A tyrosine flanked by a phenylalanine on one helix marked the binding site on the target, a bacterial PocR domain-containing protein. The binder was a 114-residue nanobody, numbered here sequentially along its chain, as is the target. All structures and outcomes below were computed, and none was measured.

Target sequence: MELTDILSKEEWKQLAEEIYEKFGINGGVNDKQGLIVAFSSKWANEFCPKIKGGEQSRTICATAHQYLLKEAQEKKEAAIGECDVGFSKFVVPIFYKGEFLGTAGGCGFLEEDGEVDTFYMAKVLNLNEKEIEGKLAQIKKLSPSELKEAIEYVKKRIEQILQAYKS

Starting nanobody: QVQLVESGGGLVQVGGSLRLSCVVSGSFSPDSPLGWYRQAPGKRREMVADILPLGYLLYAGSVKGRFTISRDNAKKTSYLQMNNVKPEDTGVYYCRLHISRSYWGQGTQVTVSS

In silico complex, binder last:
Amino acid sequence: MELTDILSKEEWKQLAEEIYEKFGINGGVNDKQGLIVAFSSKWANEFCPKIKGGEQSRTICATAHQYLLKEAQEKKEAAIGECDVGFSKFVVPIFYKGEFLGTAGGCGFLEEDGEVDTFYMAKVLNLNEKEIEGKLAQIKKLSPSELKEAIEYVKKRIEQILQAYKS
Amino acid sequence: QVQLVESGGGLVQVGGSLRLSCVVSGSFSPDSPLGWYRQAPGKRREMVADILPLGYLLYAGSVKGRFTISRDNAKKTSYLQMNNVKPEDTGVYYCRLHISRSYWGQGTQVTVSS
Repeated sequence: MELTDILSKEEWKQLAEEIYEKFGINGGVNDKQGLIVAFSSKWANEFCPKIKGGEQSRTICATAHQYLLKEAQEKKEAAIGECDVGFSKFVVPIFYKGEFLGTAGGCGFLEEDGEVDTFYMAKVLNLNEKEIEGKLAQIKKLSPSELKEAIEYVKKRIEQILQAYKS
Repeated sequence: QVQLVESGGGLVQVGGSLRLSCVVSGSFSPDSPLGWYRQAPGKRREMVADILPLGYLLYAGSVKGRFTISRDNAKKTSYLQMNNVKPEDTGVYYCRLHISRSYWGQGTQVTVSS
């Protein structure tokens, strides 16, 4: 069974957009292989679109997702972590009748004690490290309570979507 | 679970050499960031050397040309070769592996004596 049996890609995109609109973070829905089903139209920061748009650098995003997807699937709970340049990410697993279908979640933010790796980001993006340092204050930060709220919001929306689905 | 165990610390004379090892148990990825950090008394933990994805190596300016980081993926081990050590190199050295989060070892003390 696939996520697109439950909602269209356009309908899944509404959830991704909600995540951005409510929390100011990149919103995403990915299938059980980790492929993008939907992603928010707007970005939490100016660095993520450059990282995800690069042929080599997009592996940073994909690698973080694959590890968190596996953790969330195995634990049957939300998983929280960071990509290699230091942006936080969470995924909520989607299970229907015991079958893992994929994840919904957010990324591109910092937790209160989080930091980006300015050296690695500069190398990956071919930018001056000082230029990146001058823009760090603009990166969205989520408090522990805001992060918990975001995870709970996504869990509830998945529940509502699955309960409304005719089998 | 990931666990990191550092070894090879101890007392070394100024100008001498020391080799630190870090054995990783549990999850291990050959492309994950794997590095060495240190903390001197009264100072923040700082990066010493890091093996980043896509083949990037990073050294702190204070150790460049004196220290060499390497990894043996078959042994799940990181090495830090410390040559021509200085009093400023004294501190606790921590191994770090990043796989969706940072994992740290307990640290190994390096003390440089004159």

In the starting model, the binder's CDR2 residues L52, P53, Y56 and L58 covered the target's helical patch of F119, Y120 and that helix's K123. In CDR3, H98, I99 and S100 met target strand residues E82 and C83 and the helical Y67 and L68. P33 of CDR1 rested against target loop residue D84. Each round mutated the current lead, initially this design, and was judged against it.

## Round 1: H98V

In this binder, H98V was predicted to reduce binding sharply. The CDR3 histidine had hydrogen-bonded to the backbone of target E82 and C83 while lying against E82 and D84. With valine, no reliable binding arrangement emerged. Valine is shorter and its side chain cannot form hydrogen bonds, so the mutation probably removed an anchor on the target strand. The starting design remained the lead.

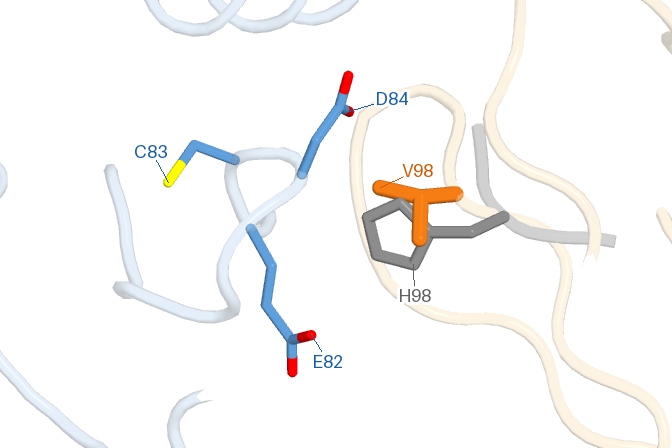
H98V is shown near target E82, C83 and D84, with the old side chain in gray, the new one in orange and target residues in blue. Dashes in these pictures mark polar contacts in a single prediction; the text follows the consensus of the predictions, so the two can differ.

## Round 2: P33Y and L52F

For P33Y with L52F, predicted affinity went up. In CDR1, Y33 kept the proline's contact with target D84 and added a hydrogen bond to D117. In CDR2, F52 retained the leucine's contacts with target F119 and Y120 and also reached D117. Binder P53 gained a contact with D84 and a backbone hydrogen bond to Y120, and binder D50 no longer sat close to the like-charged D117.

The larger rings plausibly filled the interface better, with the tyrosine hydroxyl suiting an acidic neighbor, although their contributions could not be separated. Both mutations were carried forward.

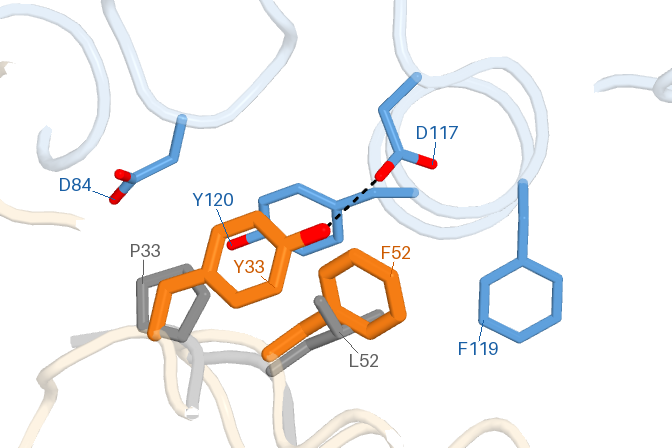
L52F and P33Y are shown with target D84, D117, F119 and Y120.

## Round 3: L58V and R101W

L58V and R101W were modeled together and appeared to impair binding severely. In the current lead, L58 of CDR2 touched target F119, while R101 of CDR3 formed a salt bridge with target E71 and a hydrogen bond to the I80 backbone. The variant could not be placed on the target with confidence. Tryptophan cannot supply arginine's positive charge, and valine has less reach than leucine, so either change could have been responsible. Neither was kept.

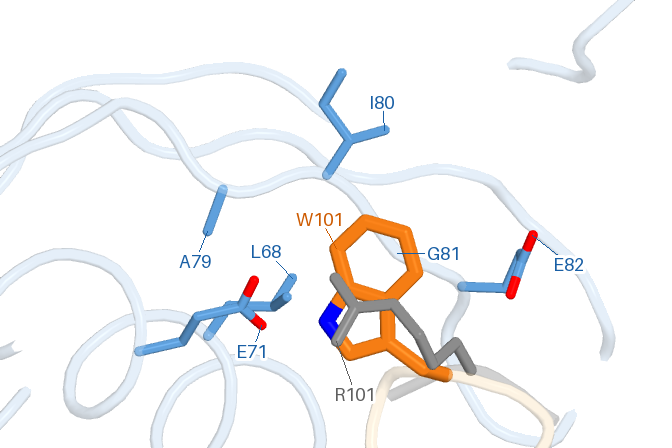
R101W, laid onto the earlier design's pose, is shown with target L68, E71, I80 and E82.

## Round 4: Y56R and I99L

Computationally, the binder carrying Y56R and I99L bound far less favorably than the current lead. Y56 in CDR2 had lain against target Y120 and K123, and I99 in CDR3 against Y67. No dependable complex was obtained for the variant. Arginine replaced an aromatic ring with a positive charge beside a lysine, which seemed the more disruptive change, but the altered branching at position 99 could also have mattered. The lead was unchanged.

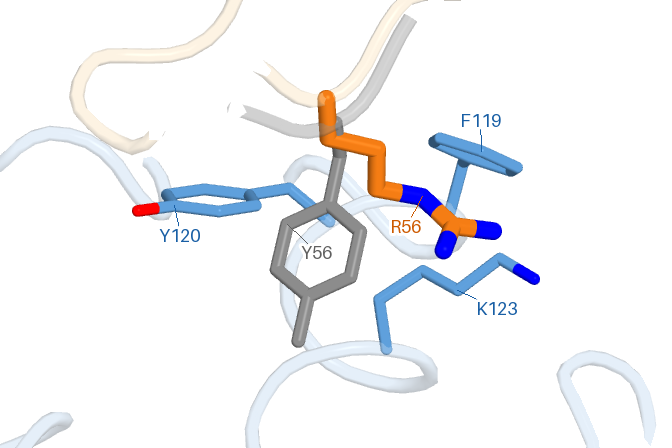
Y56R, laid onto the earlier design's pose, is shown with target F119, Y120 and K123.

## Round 5: L58H

The binder bearing L58H was predicted to hold the target far better than the current lead. Histidine contacted target F119, as leucine had. Elsewhere, binder Y33 lost its hydrogen bond to target D117, and binder D50 again approached that aspartate. These contacts did not explain the large gain. A flat imidazole may suit the phenylalanine ring better than a branched aliphatic group does, but that remained an inference. L58H joined the lead.

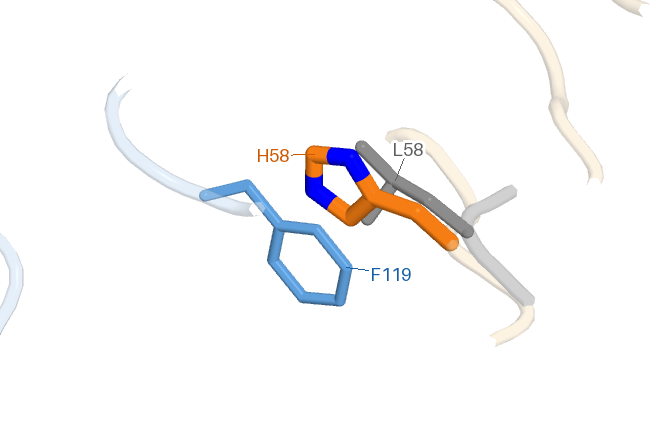
L58H is shown beside target F119.

## Round 6: F52T and I99G

F52T combined with I99G was expected to weaken the complex greatly. Binder F52 had spanned target D117, F119 and Y120, and I99 had covered Y67. The variant found no convincing position on the target. Threonine is small and polar and glycine has no side chain, so hydrophobic surface was stripped from both CDR2 and CDR3. That loss probably accounted for the result, in unknown shares. Both mutations were discarded.

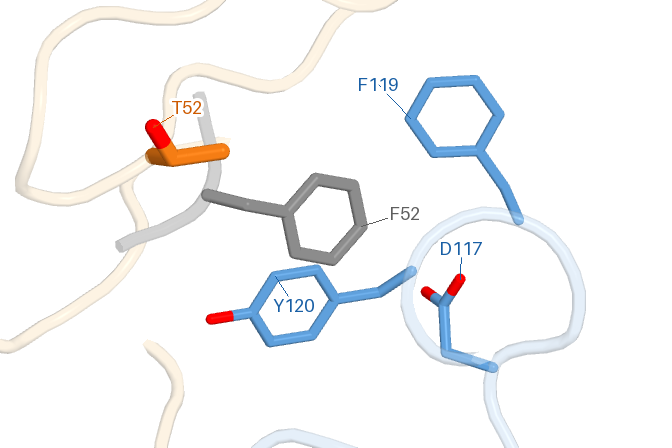
F52T, laid onto the earlier design's pose, is shown with target D117, F119 and Y120.

## Round 7: D50T

In this binder, D50T left predicted binding essentially unaltered. The CDR2 aspartate had been close to target D117, whereas threonine made no consistent contact with the target. Binder Y33 gained contact with D84. Removing a like-charge pair might have been expected to help, so the repulsion was perhaps mild, or its relief was offset elsewhere. The current lead retained D50.

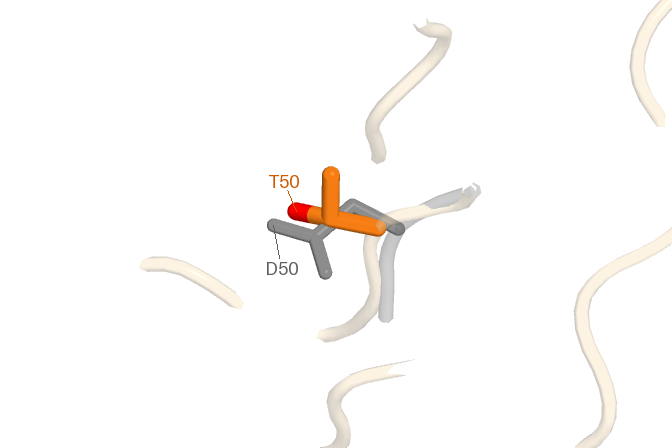
D50T is shown with no target residue close enough to be drawn.

## Round 8: P53V

With P53V, computed affinity fell steeply. The CDR2 proline had rested against target Y120 and hydrogen-bonded to it through the backbone. Valine lost both interactions and touched D84 instead. Because proline restricts backbone geometry, it may have held the loop in a shape that fitted Y120. The mutation was not adopted.

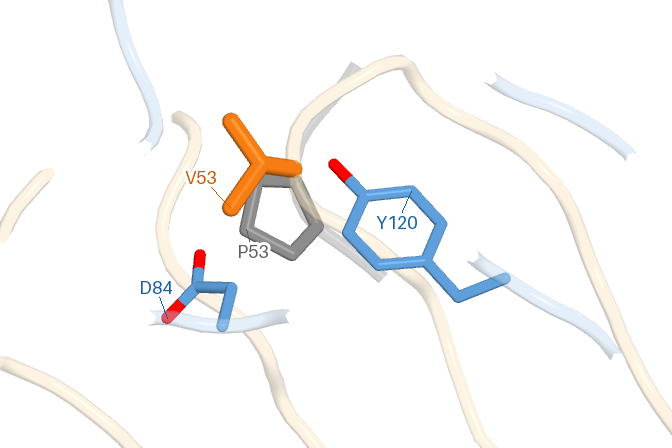
P53V is shown with target D84 and Y120.

## Round 9: F52M and L54M

The model containing F52M and L54M indicated greatly impaired binding. Within CDR2, F52 had contacted target D117, F119 and Y120, while L54 only grazed Q56 and Y120. The double methionine variant gave no trustworthy binding arrangement. Methionine is hydrophobic but flexible and lacks a flat face, so it may have been a poor substitute for the ring at position 52. An effect from position 54 could not be excluded, and the lead stood.

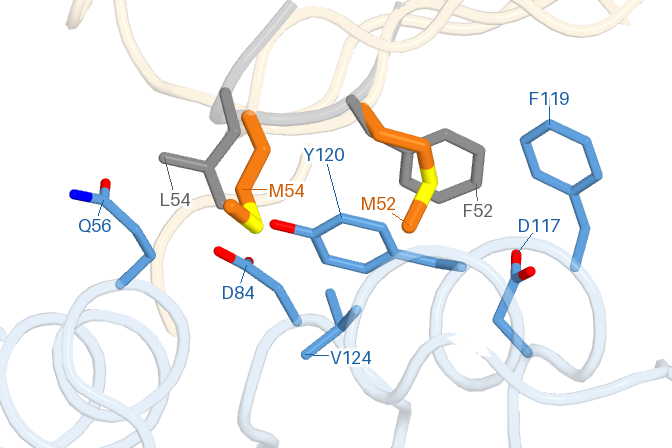
F52M and L54M, laid onto the earlier design's pose, are shown with target Q56, D117, F119 and Y120.

## Round 10: S32P and L54F

Computationally, the binder carrying S32P and L54F bound more favorably than the current lead. Position 32 in CDR1 had no lasting target contact as either serine or proline. In CDR2, the glancing contacts of L54 gave way to F54 nestling against target Q56, I60, Y120 and V124. Binder Y33 gained contact with D84, while P53 lost its backbone hydrogen bond to Y120.

The phenyl ring appeared to fill a largely hydrophobic space among target helices. It was the more visible explanation, though P32 might have helped by stiffening CDR1. Both mutations were carried forward.

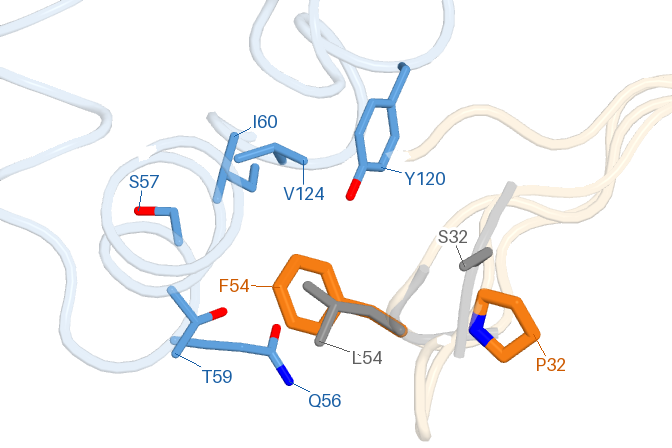
L54F and S32P are shown with target residues including Q56, I60, Y120 and V124.

## Round 11: Y56R

The binder bearing Y56R alone was predicted to hold the target far worse than the current lead. The tyrosine's contacts with target Y120 and K123 disappeared, and the nanobody adopted a different pose in which R56 merely brushed target N126. Loss of the ring, repulsion from K123, or both could explain the shift. This suggested that Y56R might have sufficed for the result in round 4. Y56 was retained.

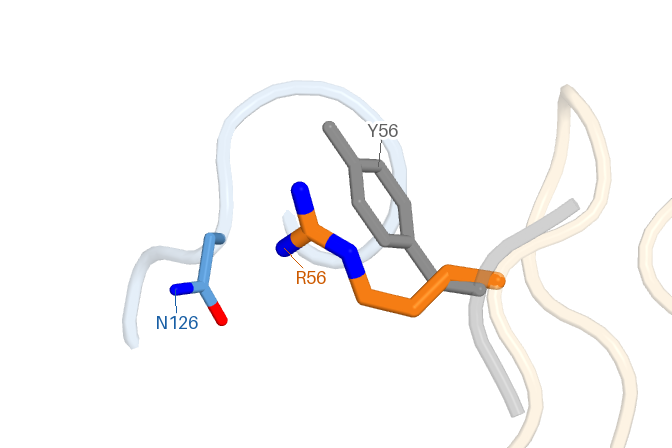
Y56R is shown near target N126, with the old binder laid onto the new pose.

## Round 12: S102N

S102N was expected to leave the strength of the complex about the same. The CDR3 serine had only skimmed target E82, and asparagine made no persistent contact. Binder H98 exchanged its hydrogen bonds to the E82 and C83 backbone for one to D84, which may have compensated. Position 102 seemed peripheral, and the lead kept its serine.

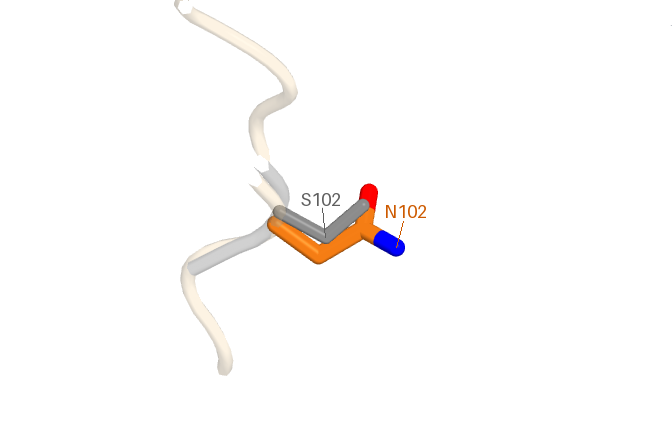
S102N is shown with no target residue close enough to be drawn.

## Round 13: P53M and H58V

In this binder, P53M with H58V was predicted to reduce binding substantially. M53 gave up the proline's packing against target Y120, formed a backbone hydrogen bond to it, and reached T59, I60 and T63. V58 still touched F119. Binder S27 gained contact with Y67, while H98 lost its hydrogen bond to the C83 backbone.

The new contacts evidently did not make up for the changes. Earlier single mutations had favored proline at 53 and histidine at 58, so both replacements may have contributed. Neither was kept.

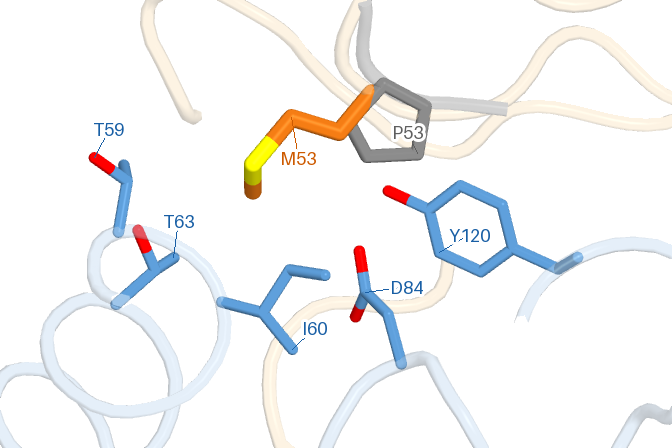
P53M is shown with target T59, I60, T63, D84 and Y120.

## Round 14: F52V and P53L

For F52V with P53L, predicted affinity dropped markedly. V52 kept contact with target Y120 but lost D117 and F119. L53 touched Y120 and extended to T59 and I60, while binder F54 lost I60, Y120 and V124. A new salt bridge joined binder R44 to target E115. The leucine may have displaced F54 while the smaller valine left F119 less covered, though neither effect was isolated. The lead was unchanged.

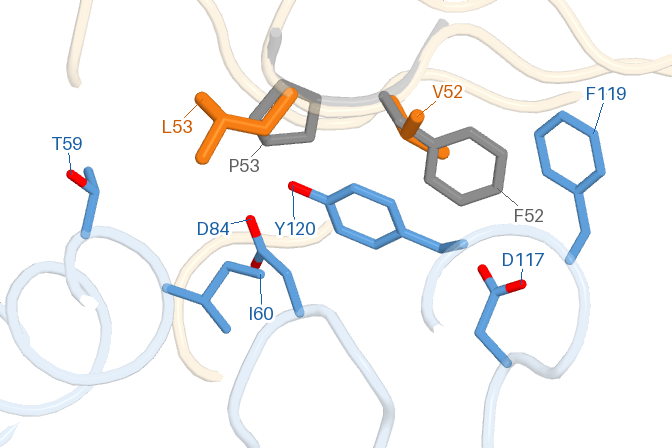
P53L and F52V are shown with target T59, I60, D117, F119 and Y120.

## Round 15: L57S and R101S

When modeled, L57S and R101S together appeared to impair binding heavily. L57 in CDR2 had made only marginal contact with target F119, whereas R101 had bonded to E71 and the I80 backbone. No well-defined complex was obtained. As in round 3, removal of the arginine coincided with a large predicted loss, but it was again paired with another mutation, and L57 might have supported the CDR2 fold. Both were discarded.

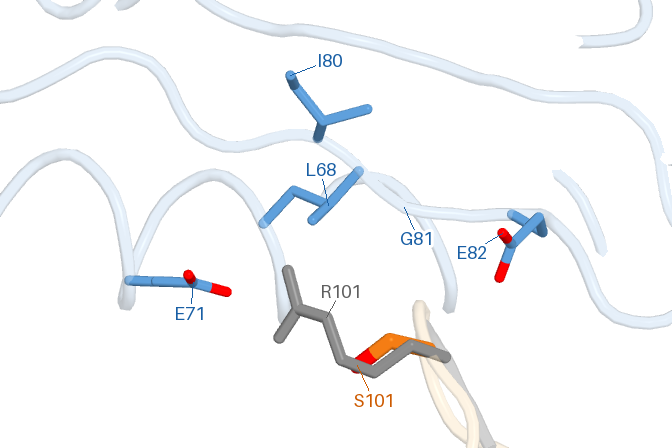
R101S, laid onto the earlier design's pose, is shown with target L68, E71, I80 and E82.

## Final design and site preferences

The best design was the lead from round 10, carrying S32P, P33Y, L52F, L54F and L58H. It was predicted to bind far better than the starting nanobody, through a confidently modeled interface that again included the hydrogen bond from binder Y33 to target D117.

Final sequence: QVQLVESGGGLVQVGGSLRLSCVVSGSFSPDPYLGWYRQAPGKRREMVADIFPFGYLHYAGSVKGRFTISRDNAKKTSYLQMNNVKPEDTGVYYCRLHISRSYWGQGTQVTVSS

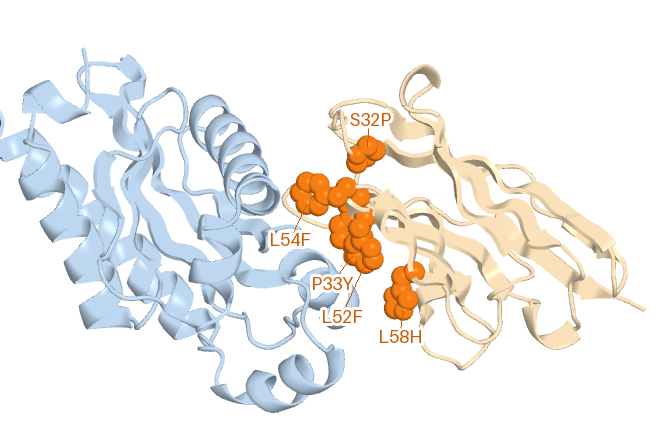
The whole final complex is shown with the target in pale blue, the binder in pale orange and side chains that differ from the start as orange spheres.

The predictions favored ring-bearing CDR2 side chains around target F119 and Y120: phenylalanine at binder positions 52 and 54, proline at 53, tyrosine at 56 and histidine at 58. Y33 suited the acidic D84 and D117. In CDR3, they favored a hydrogen-bonding histidine at 98 beside the target strand, and were consistent with a hydrophobic residue at 99 against Y67 and a positive charge at 101 facing E71. S100 added a backbone hydrogen bond to E82 but was never varied. Support was most direct at 53, 56, 58 and 98, which were each mutated alone.

The models argued against arginine at 56, valine at 98 and replacing P53, and less directly against non-aromatic residues at 52 or removing R101. The substitutions tried at 50 and 102 made little predicted difference.